# Mutating a Minibinder Against a Bacterial VRR-NUC Domain-Containing Protein

The starting design is a 63-residue minibinder, two helices joined by a loop, that lies across a bacterial VRR-NUC domain-containing protein.

Target sequence: MNVKLKETIPKTEIKYMKKQTRAQKCSDYADAFKCIKEGKPVKRLHSKDRSIPTHPIVEVRHPYPEKDVLHDCLVWLRREGILCDRNNVGAGQIGESGYYSYGIKDAGDIIGLLQNGQHFEIECKRSGGGRLSYGQQKRMKKIRENNGLYFVIHGIAELEYYFKDIVQ

Starting design: NSGMTIEEQFQAVFAERAEVQRRIMAKPVSEFDPDTDPDLQRLNALQDRAGELQAEAEREAAQ

Predicted structure:
Amino acid sequence: MNVKLKETIPKTEIKYMKKQTRAQKCSDYADAFKCIKEGKPVKRLHSKDRSIPTHPIVEVRHPYPEKDVLHDCLVWLRREGILCDRNNVGAGQIGESGYYSYGIKDAGDIIGLLQNGQHFEIECKRSGGGRLSYGQQKRMKKIRENNGLYFVIHGIAELEYYFKDIVQ
Amino acid sequence: NSGMTIEEQFQAVFAERAEVQRRIMAKPVSEFDPDTDPDLQRLNALQDRAGELQAEAEREAAQ
Repeated sequence: MNVKLKETIPKTEIKYMKKQTRAQKCSDYADAFKCIKEGKPVKRLHSKDRSIPTHPIVEVRHPYPEKDVLHDCLVWLRREGILCDRNNVGAGQIGESGYYSYGIKDAGDIIGLLQNGQHFEIECKRSGGGRLSYGQQKRMKKIRENNGLYFVIHGIAELEYYFKDIVQ
Repeated sequence: NSGMTIEEQFQAVFAERAEVQRRIMAKPVSEFDPDTDPDLQRLNALQDRAGELQAEAEREAAQ
């Protein structure tokens, strides 16, 4: 928290009064998560004409969807030079009576390798909702038993936090 | 409603979820049992609650 920098202290954020961009949502979520991890109060948005806080920065009304979590994670990992690929799981029909499946069931939405060769998987969840299935819980245990990493990520700030502590 | 706005309730869920995730990530694999782990159960309960709050917010917006 940077409260004592009087001339550079950020004024009331007005982002809540306008629809946030994806970048603004990501920044607001990261800030809120950092505050919680540090044991600090989550910052609130203020009205244009007053300094009084009105709403929390993390927006329930504009949820952070799973697709955005997945996209932001892929972008961040690639920018950091970390080997990863999307695990696209599904099934399809072959001809009139055949079926096939693809991807690795219950594996994370993103699968990768750290530079030391350690396997990791990231299960992306929207910021609110989406249970970790029993199959995913069992996979998490299996991966960790084999010295891999299995992350459940509800926003890019969580990924940034865990990778800073684990990779460095 | 417990006298808190939807946003305040969501913030409380968000805060507890972050703490639960920290415990899950710190837990030794020898203590990690998907069948009985209370932190995994709590994580899913918090996710259910977050989804309920988001659905409530959507209903309010439709009015």

The first helix runs from the target's Val60, past Phe33 and Ile36, to Phe151 and Tyr162. The loop rests on the target helix bearing Gln137, Lys141 and Arg144, and the second helix returns along a glycine-rich target loop, Gly128 to Leu132. All structures and binding effects described here are inferred by computation, not observed. Each trial mutates the binder's parent sequence, the best design up to that point.

## 1. A15S and A18S

In the first helix, Ala15 touches the target's Ile36 and Ala18 its Phe33. Changing both to serine is predicted to be neutral, and the parent sequence is kept. Ser15 still meets Ile36, while Ser18 only grazes Phe33 and Ile36. Small polar side chains appear tolerable here but add nothing.

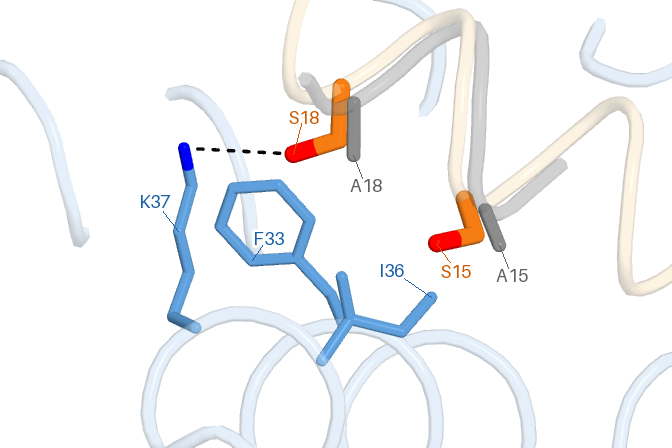
A15S and A18S near the target's Phe33 and Ile36, with old side chains in gray, new ones in orange and target residues in blue. Each close-up shows one of several predicted models, with close polar atoms joined by dashes; a bond that most other predictions lack is treated as absent in the text.

## 2. F14Y, A15K and N44E

Phe14 lies against the target's Tyr29, Phe33 and Ile36, and Ala15 also meets Ile36. Asn44, in the second helix, contacts the target's Arg131 and hydrogen-bonds to the Leu132 backbone. The variant ranks far worse, with no reliable placement on the target. A hydroxyl and a charge may suit the hydrophobic patch poorly, and glutamate lacks asparagine's hydrogen-bond donor.

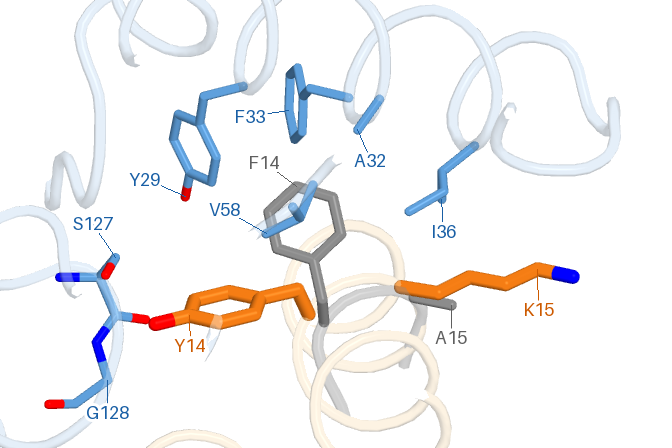
F14Y and A15K, overlaid on the parent pose, near the target's Tyr29, Phe33 and Ile36.

## 3. Q11D and M25E

Both mutations add acids to the first helix, where Gln11 touches the target's Val42 and Pro56, and Met25 its Phe151 and Tyr162. The pair is predicted to be strongly deleterious, leaving the binding mode uncertain. Carboxylates are costly to strip of water, and these nonpolar surfaces probably offer little compensation.

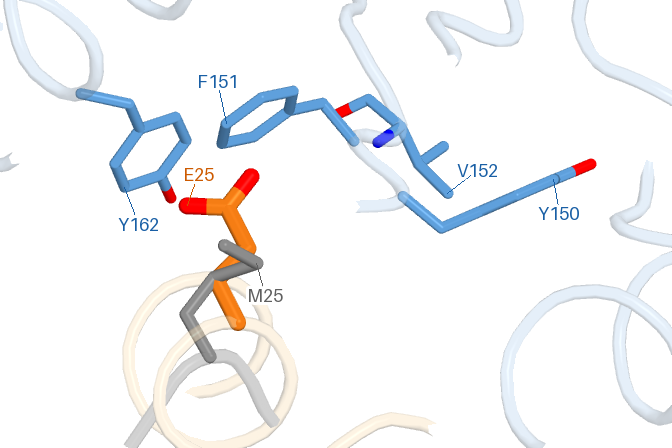
M25E, overlaid on the parent pose, beside the target's Phe151 and Tyr162.

## 4. R17Q, R22V and A57D

Arg17 hydrogen-bonds to the target's Ser127 backbone and leans on His154. Arg22 sits near the target's like-charged Lys37, and Ala57, late in the second helix, touches its Val60 and Arg61. Binding is predicted to be much weaker, and no dependable complex emerges. Any relief of repulsion may be outweighed by losing arginine's reach at position 17 or placing an acid against Val60.

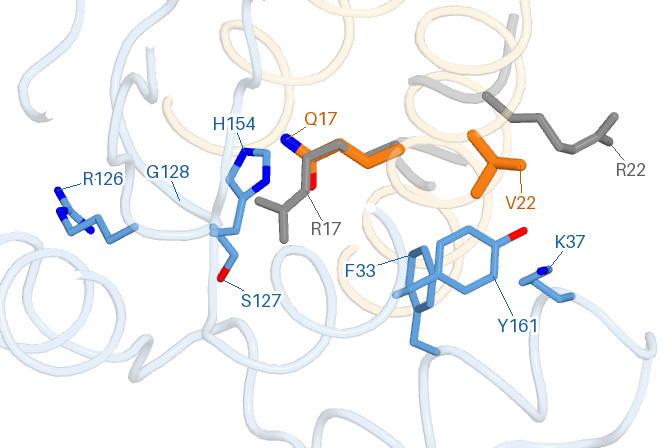
R17Q and R22V with the target's Phe33, Lys37, Ser127 and His154.

## 5. R17H and Q47K

Arg17, which reaches the target's Ser127 and His154, changes together with Gln47, which hydrogen-bonds to the target backbone at Gly129 and Gly130. The modelled interface deteriorates sharply and has no well-defined arrangement. Histidine may be too short to reach Ser127, while lysine cannot both donate and accept hydrogen bonds as glutamine does.

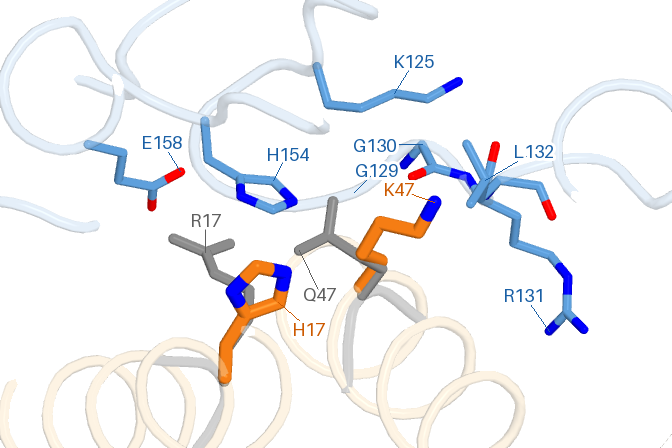
R17H and Q47K, overlaid on the parent pose, near the target's Gly129, Gly130 and His154.

## 6. E7Q, F10Y and D48W

Glu7 touches the target's Pro56 and Val60 and forms a salt bridge with Arg61. Phe10 covers the target's Val60 and Gly128, and Asp48 pairs with its Arg131. This combination ranks far worse and cannot be positioned with confidence. It removes the acidic partners of both arginines and adds bulk, but the three effects cannot be separated.

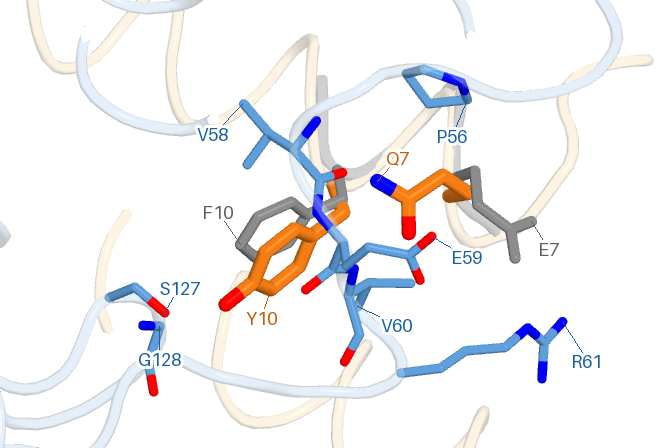
E7Q and F10Y, overlaid on the parent pose, near the target's Val60, Arg61 and Gly128.

## 7. V29Y, P34E and L40T

In the binder's loop, Val29 touches the target's Arg144 and Glu145 and makes a backbone hydrogen bond to Lys141, while Pro34 rests on Gln137, Lys138 and Lys141. Leu40, in the second helix, also meets the target's Gln137. The predicted effect is strongly deleterious, with no settled binding mode. Losing proline's rigidity and altering the neighbouring hydrophobic side chains could disturb the loop's fit.

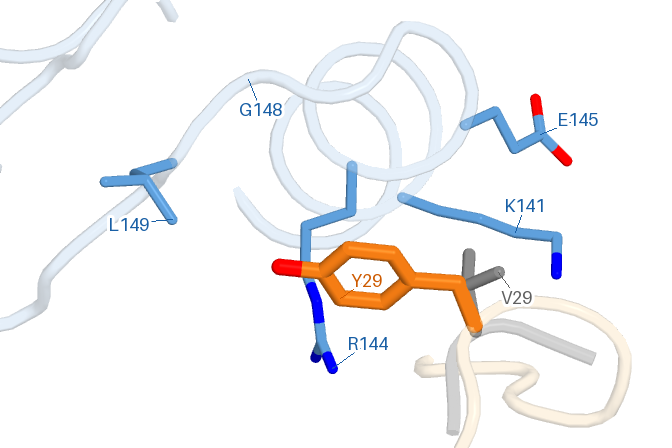
V29Y, overlaid on the parent pose, beside the target's Lys141, Arg144 and Glu145.

## 8. F32V and G51R

The loop's Phe32 lies on the target's Met140 and Lys141, whereas Gly51, in the second helix, only brushes its Gly128 and Gly129. The variant is predicted to bind far more weakly, and its orientation is unresolved. Valine probably covers less of the target helix, and arginine may crowd the close approach to the glycines.

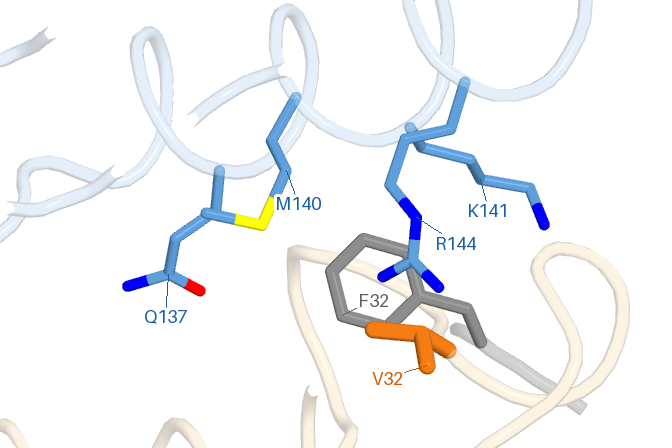
F32V, overlaid on the parent pose, beside the target's Met140 and Lys141.

## 9. E7T, F14W and Q54N

Glu7 pairs with the target's Arg61, and Phe14 sits on its Tyr29, Phe33 and Ile36. Gln54, in the second helix, touches the target's Pro63 and hydrogen-bonds to Arg126. With all three replaced, the design ranks far worse and yields no trustworthy complex. The shorter polar residues may fall short of their partners, or tryptophan may be too large.

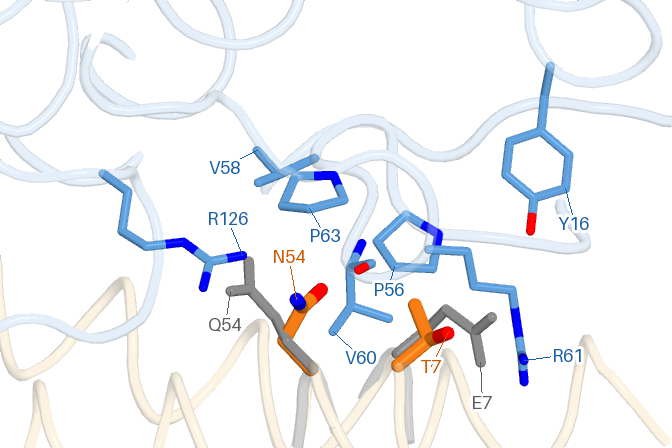
E7T and Q54N, overlaid on the parent pose, near the target's Arg61, Pro63 and Arg126.

## 10. N44Y and Q47L

Asn44 and Gln47 hydrogen-bond to the target backbone, the former at Leu132 and the latter at Gly129 and Gly130. The modelled interface deteriorates severely, and the binder's position becomes doubtful. Exposed backbone needs polar partners at the right distance, which leucine cannot supply and tyrosine would probably overshoot.

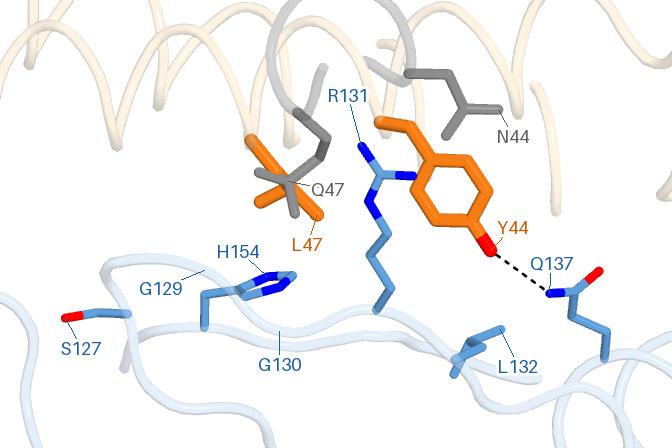
N44Y and Q47L with the target's Gly129, Gly130, Arg131 and Leu132.

## 11. N44E and D48Y

Both original residues touch the target's Arg131, with Asp48 forming a salt bridge and Asn44 also bonding to the Leu132 backbone. The mutations are predicted to be highly deleterious, and no credible placement results. Moving the acid one helical turn apparently fails to replace the original pairing of an amide with backbone and an acid with arginine.

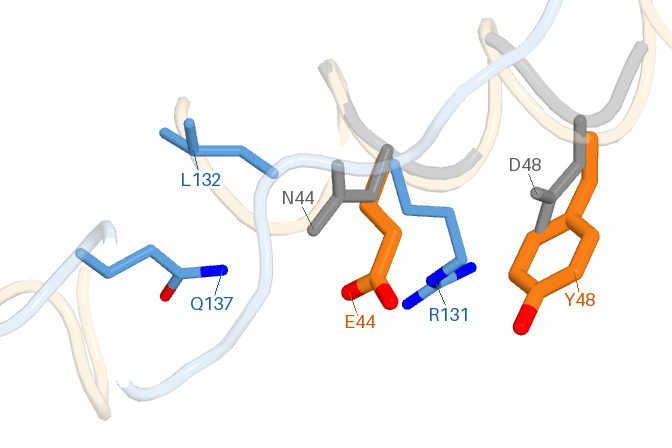
N44E and D48Y, overlaid on the parent pose, beside the target's Arg131 and Leu132.

## 12. E7Q and M25Y

These positions lie at opposite ends of the first helix. Glu7 touches the target's Pro56 and Val60 and pairs with Arg61, while Met25 rests on its Phe151 and Tyr162. The variant ranks far better and becomes the parent sequence.

Gln7 gives up the salt bridge but hydrogen-bonds to the target backbone at Val58 and Val60. Tyr25 keeps the aromatic contacts, extends to the target's Ile166 and hydrogen-bonds to the Val152 backbone. Elsewhere, the binder's Gln11 loses the target's Val42, and Gln21 its bond to the target's Tyr162. Backbone bonds at both ends plausibly fix the helix in place, though neither mutation can be credited alone. The presence of E7Q here suggests that F10Y or D48W was the main liability in trial 6.

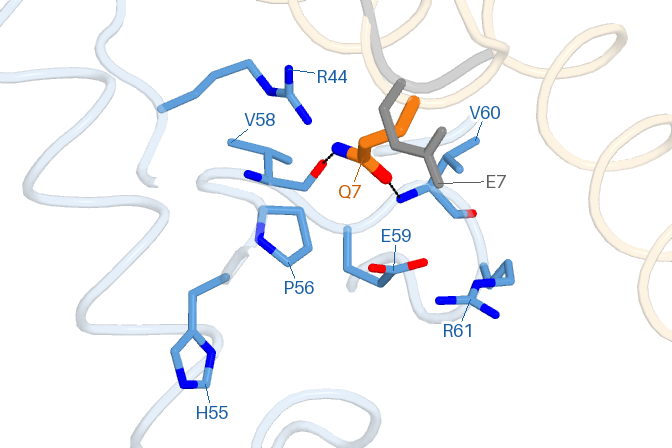
E7Q with the target's Pro56, Val58, Val60 and Arg61.

## 13. Q47R and A57E

In the new parent sequence, Gln47 hydrogen-bonds to the target's His154 and to the backbone of Gly129 and Gly130. Ala57 touches the target's Val60 and Arg61. Predicted binding is much weaker, with no clear bound arrangement. Arginine may be too long for the glutamine's niche, and glutamate may fit poorly against Val60 despite the nearby positive charge.

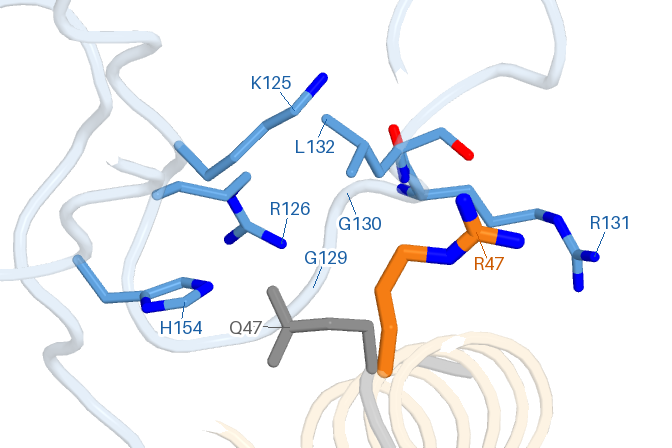
Q47R, overlaid on the parent pose, near the target's Gly129, Gly130 and His154.

## 14. Q7E and Y25E

Gln7 bonds to the target backbone at Val58 and Val60, and Tyr25 does so at Val152 while touching Phe151, Tyr162 and Ile166. Putting glutamate at both sites is predicted to be strongly deleterious, and the complex is no longer reliably modelled. Since this variant differs from the starting design only by Glu25, an acid on the aromatic patch is the likely problem, and could explain trial 3 as well.

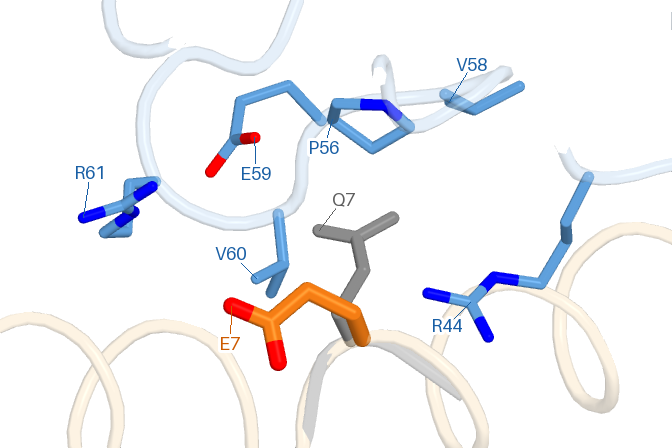
Q7E, overlaid on the parent pose, near the target's Val58, Val60 and Arg61.

## 15. F14I, Q21M and D35P

Phe14 touches the target's Tyr29, Ala32, Phe33, Ile36 and Val58. Gln21 hydrogen-bonds to the target's His154 and Val152 backbone, and the loop's Asp35 to its Tyr134. The modelled interface improves, and all three mutations enter the parent sequence.

The binder shifts, leaving Ile14 against the target's Val58 alone, Met21 on Val152 and Pro35 on Tyr134. The binder's Gln11 gains contact with the target's Ile57, Leu43 with Leu132, and Arg17 gains a hydrogen bond to His154. The binder's Gln7 and Ala18 leave the target's Pro56 and Phe33, and Val29 loses its bond to Lys141. The mutated residues' own contacts do not readily explain the gain, which may come from better overall seating or a stiffer loop.

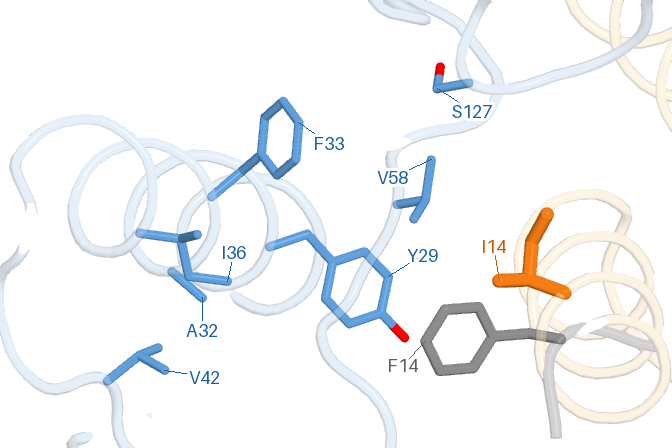
F14I with the target's Tyr29, Phe33, Ile36 and Val58.

## 16. F10L and L53M

Phe10 spans the target's Val58, Val60 and Gly128, while Leu53, in the second helix, only skims Val60. The variant ranks far worse. Leu10 retains just Val60, Met53 makes no consistent contact, and the binder moves.

The binder's Gln47 and Gly51 gain hydrogen bonds to the target's His154 and Gly128, respectively. However, Ile6 and Gln7 lose their contact and backbone bond with the target's Val60, and Arg17 loses a salt bridge to its Glu158. The phenyl ring may be needed to brace this end of the helix, although L53M could contribute.

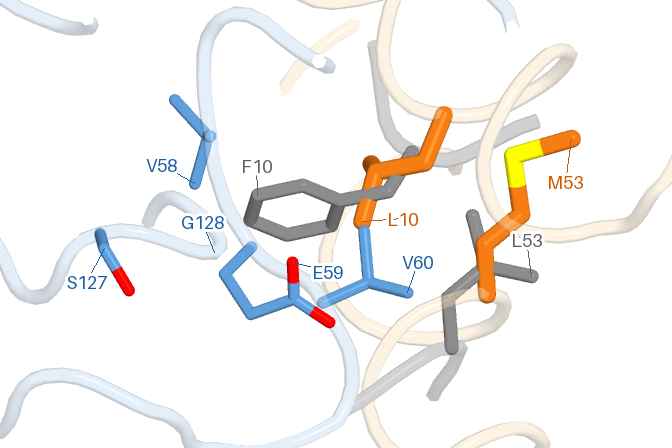
F10L and L53M with the target's Val58, Val60 and Gly128.

## 17. F10Y and Y25N

Phe10 covers the target's Val58, Val60 and Gly128, and Tyr25 lies on its Phe151 and Tyr162 while bonding to the Val152 backbone. Binding is predicted to be far weaker, with no convincing pose. Asparagine probably cannot fill tyrosine's place, and a hydroxyl at position 10, also present in trial 6, may lack room or a partner.

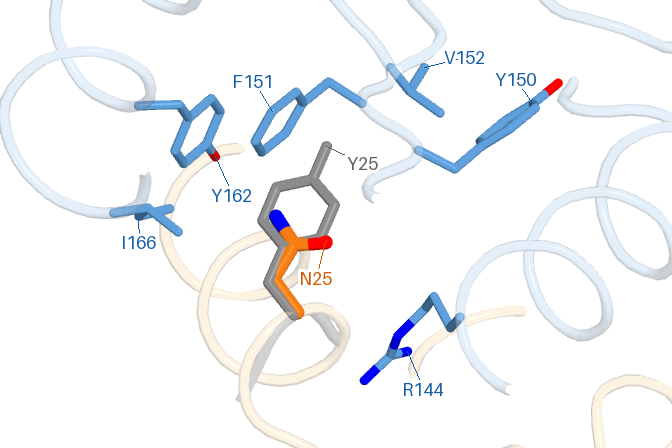
Y25N, overlaid on the parent pose, beside the target's Phe151, Val152 and Tyr162.

## The resulting design and the target's preferences

The best design is that of trial 15, carrying E7Q, F14I, Q21M, M25Y and D35P. It ranks far better than the starting design, and its interface is predicted with confidence.

Final design: NSGMTIQEQFQAVIAERAEVMRRIYAKPVSEFDPPTDPDLQRLNALQDRAGELQAEAEREAAQ

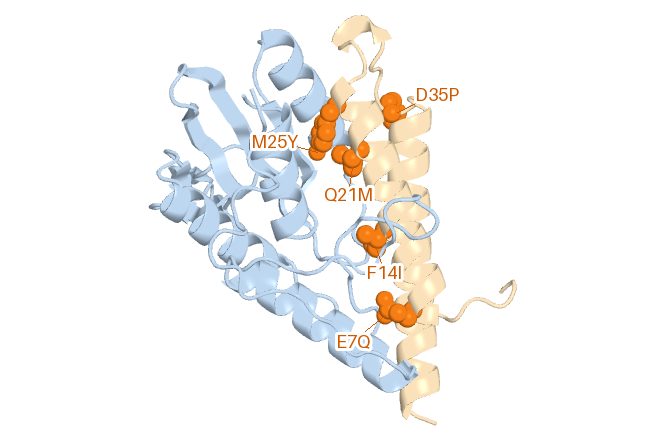
The final complex, with the target in pale blue, the binder in pale orange and side chains that differ from the start as orange spheres.

Because mutations were made in groups, most single-position preferences remain inferences. In the first helix, the predictions favor glutamine at 7 for the target's Val58 and Val60 backbone, phenylalanine at 10 over those valines, and tyrosine at 25 for the Phe151 and Tyr162 patch and the Val152 backbone. Between them, they favor arginine at 17 for the target's Ser127, His154 and Glu158, flanked by aliphatic residues at 14 and 21. Contact with the target's Phe33 and Ile36 appears dispensable.

In the loop, the favored Val29, Phe32, Pro34 and Pro35 give nonpolar cover to the target helix from Tyr134 to Glu145. In the second helix, the predictions favor the amides Asn44 and Gln47 for the target's backbone from Gly129 to Leu132, Asp48 for its Arg131, and Gln54 for its Arg126.

The clearest thing to avoid is an acid at binder position 25. The predictions also disfavor combinations that replace Phe10 or Arg17, shrink Phe32, put acids at 57, or exchange the amides at 44 and 47 for charged or hydrophobic side chains.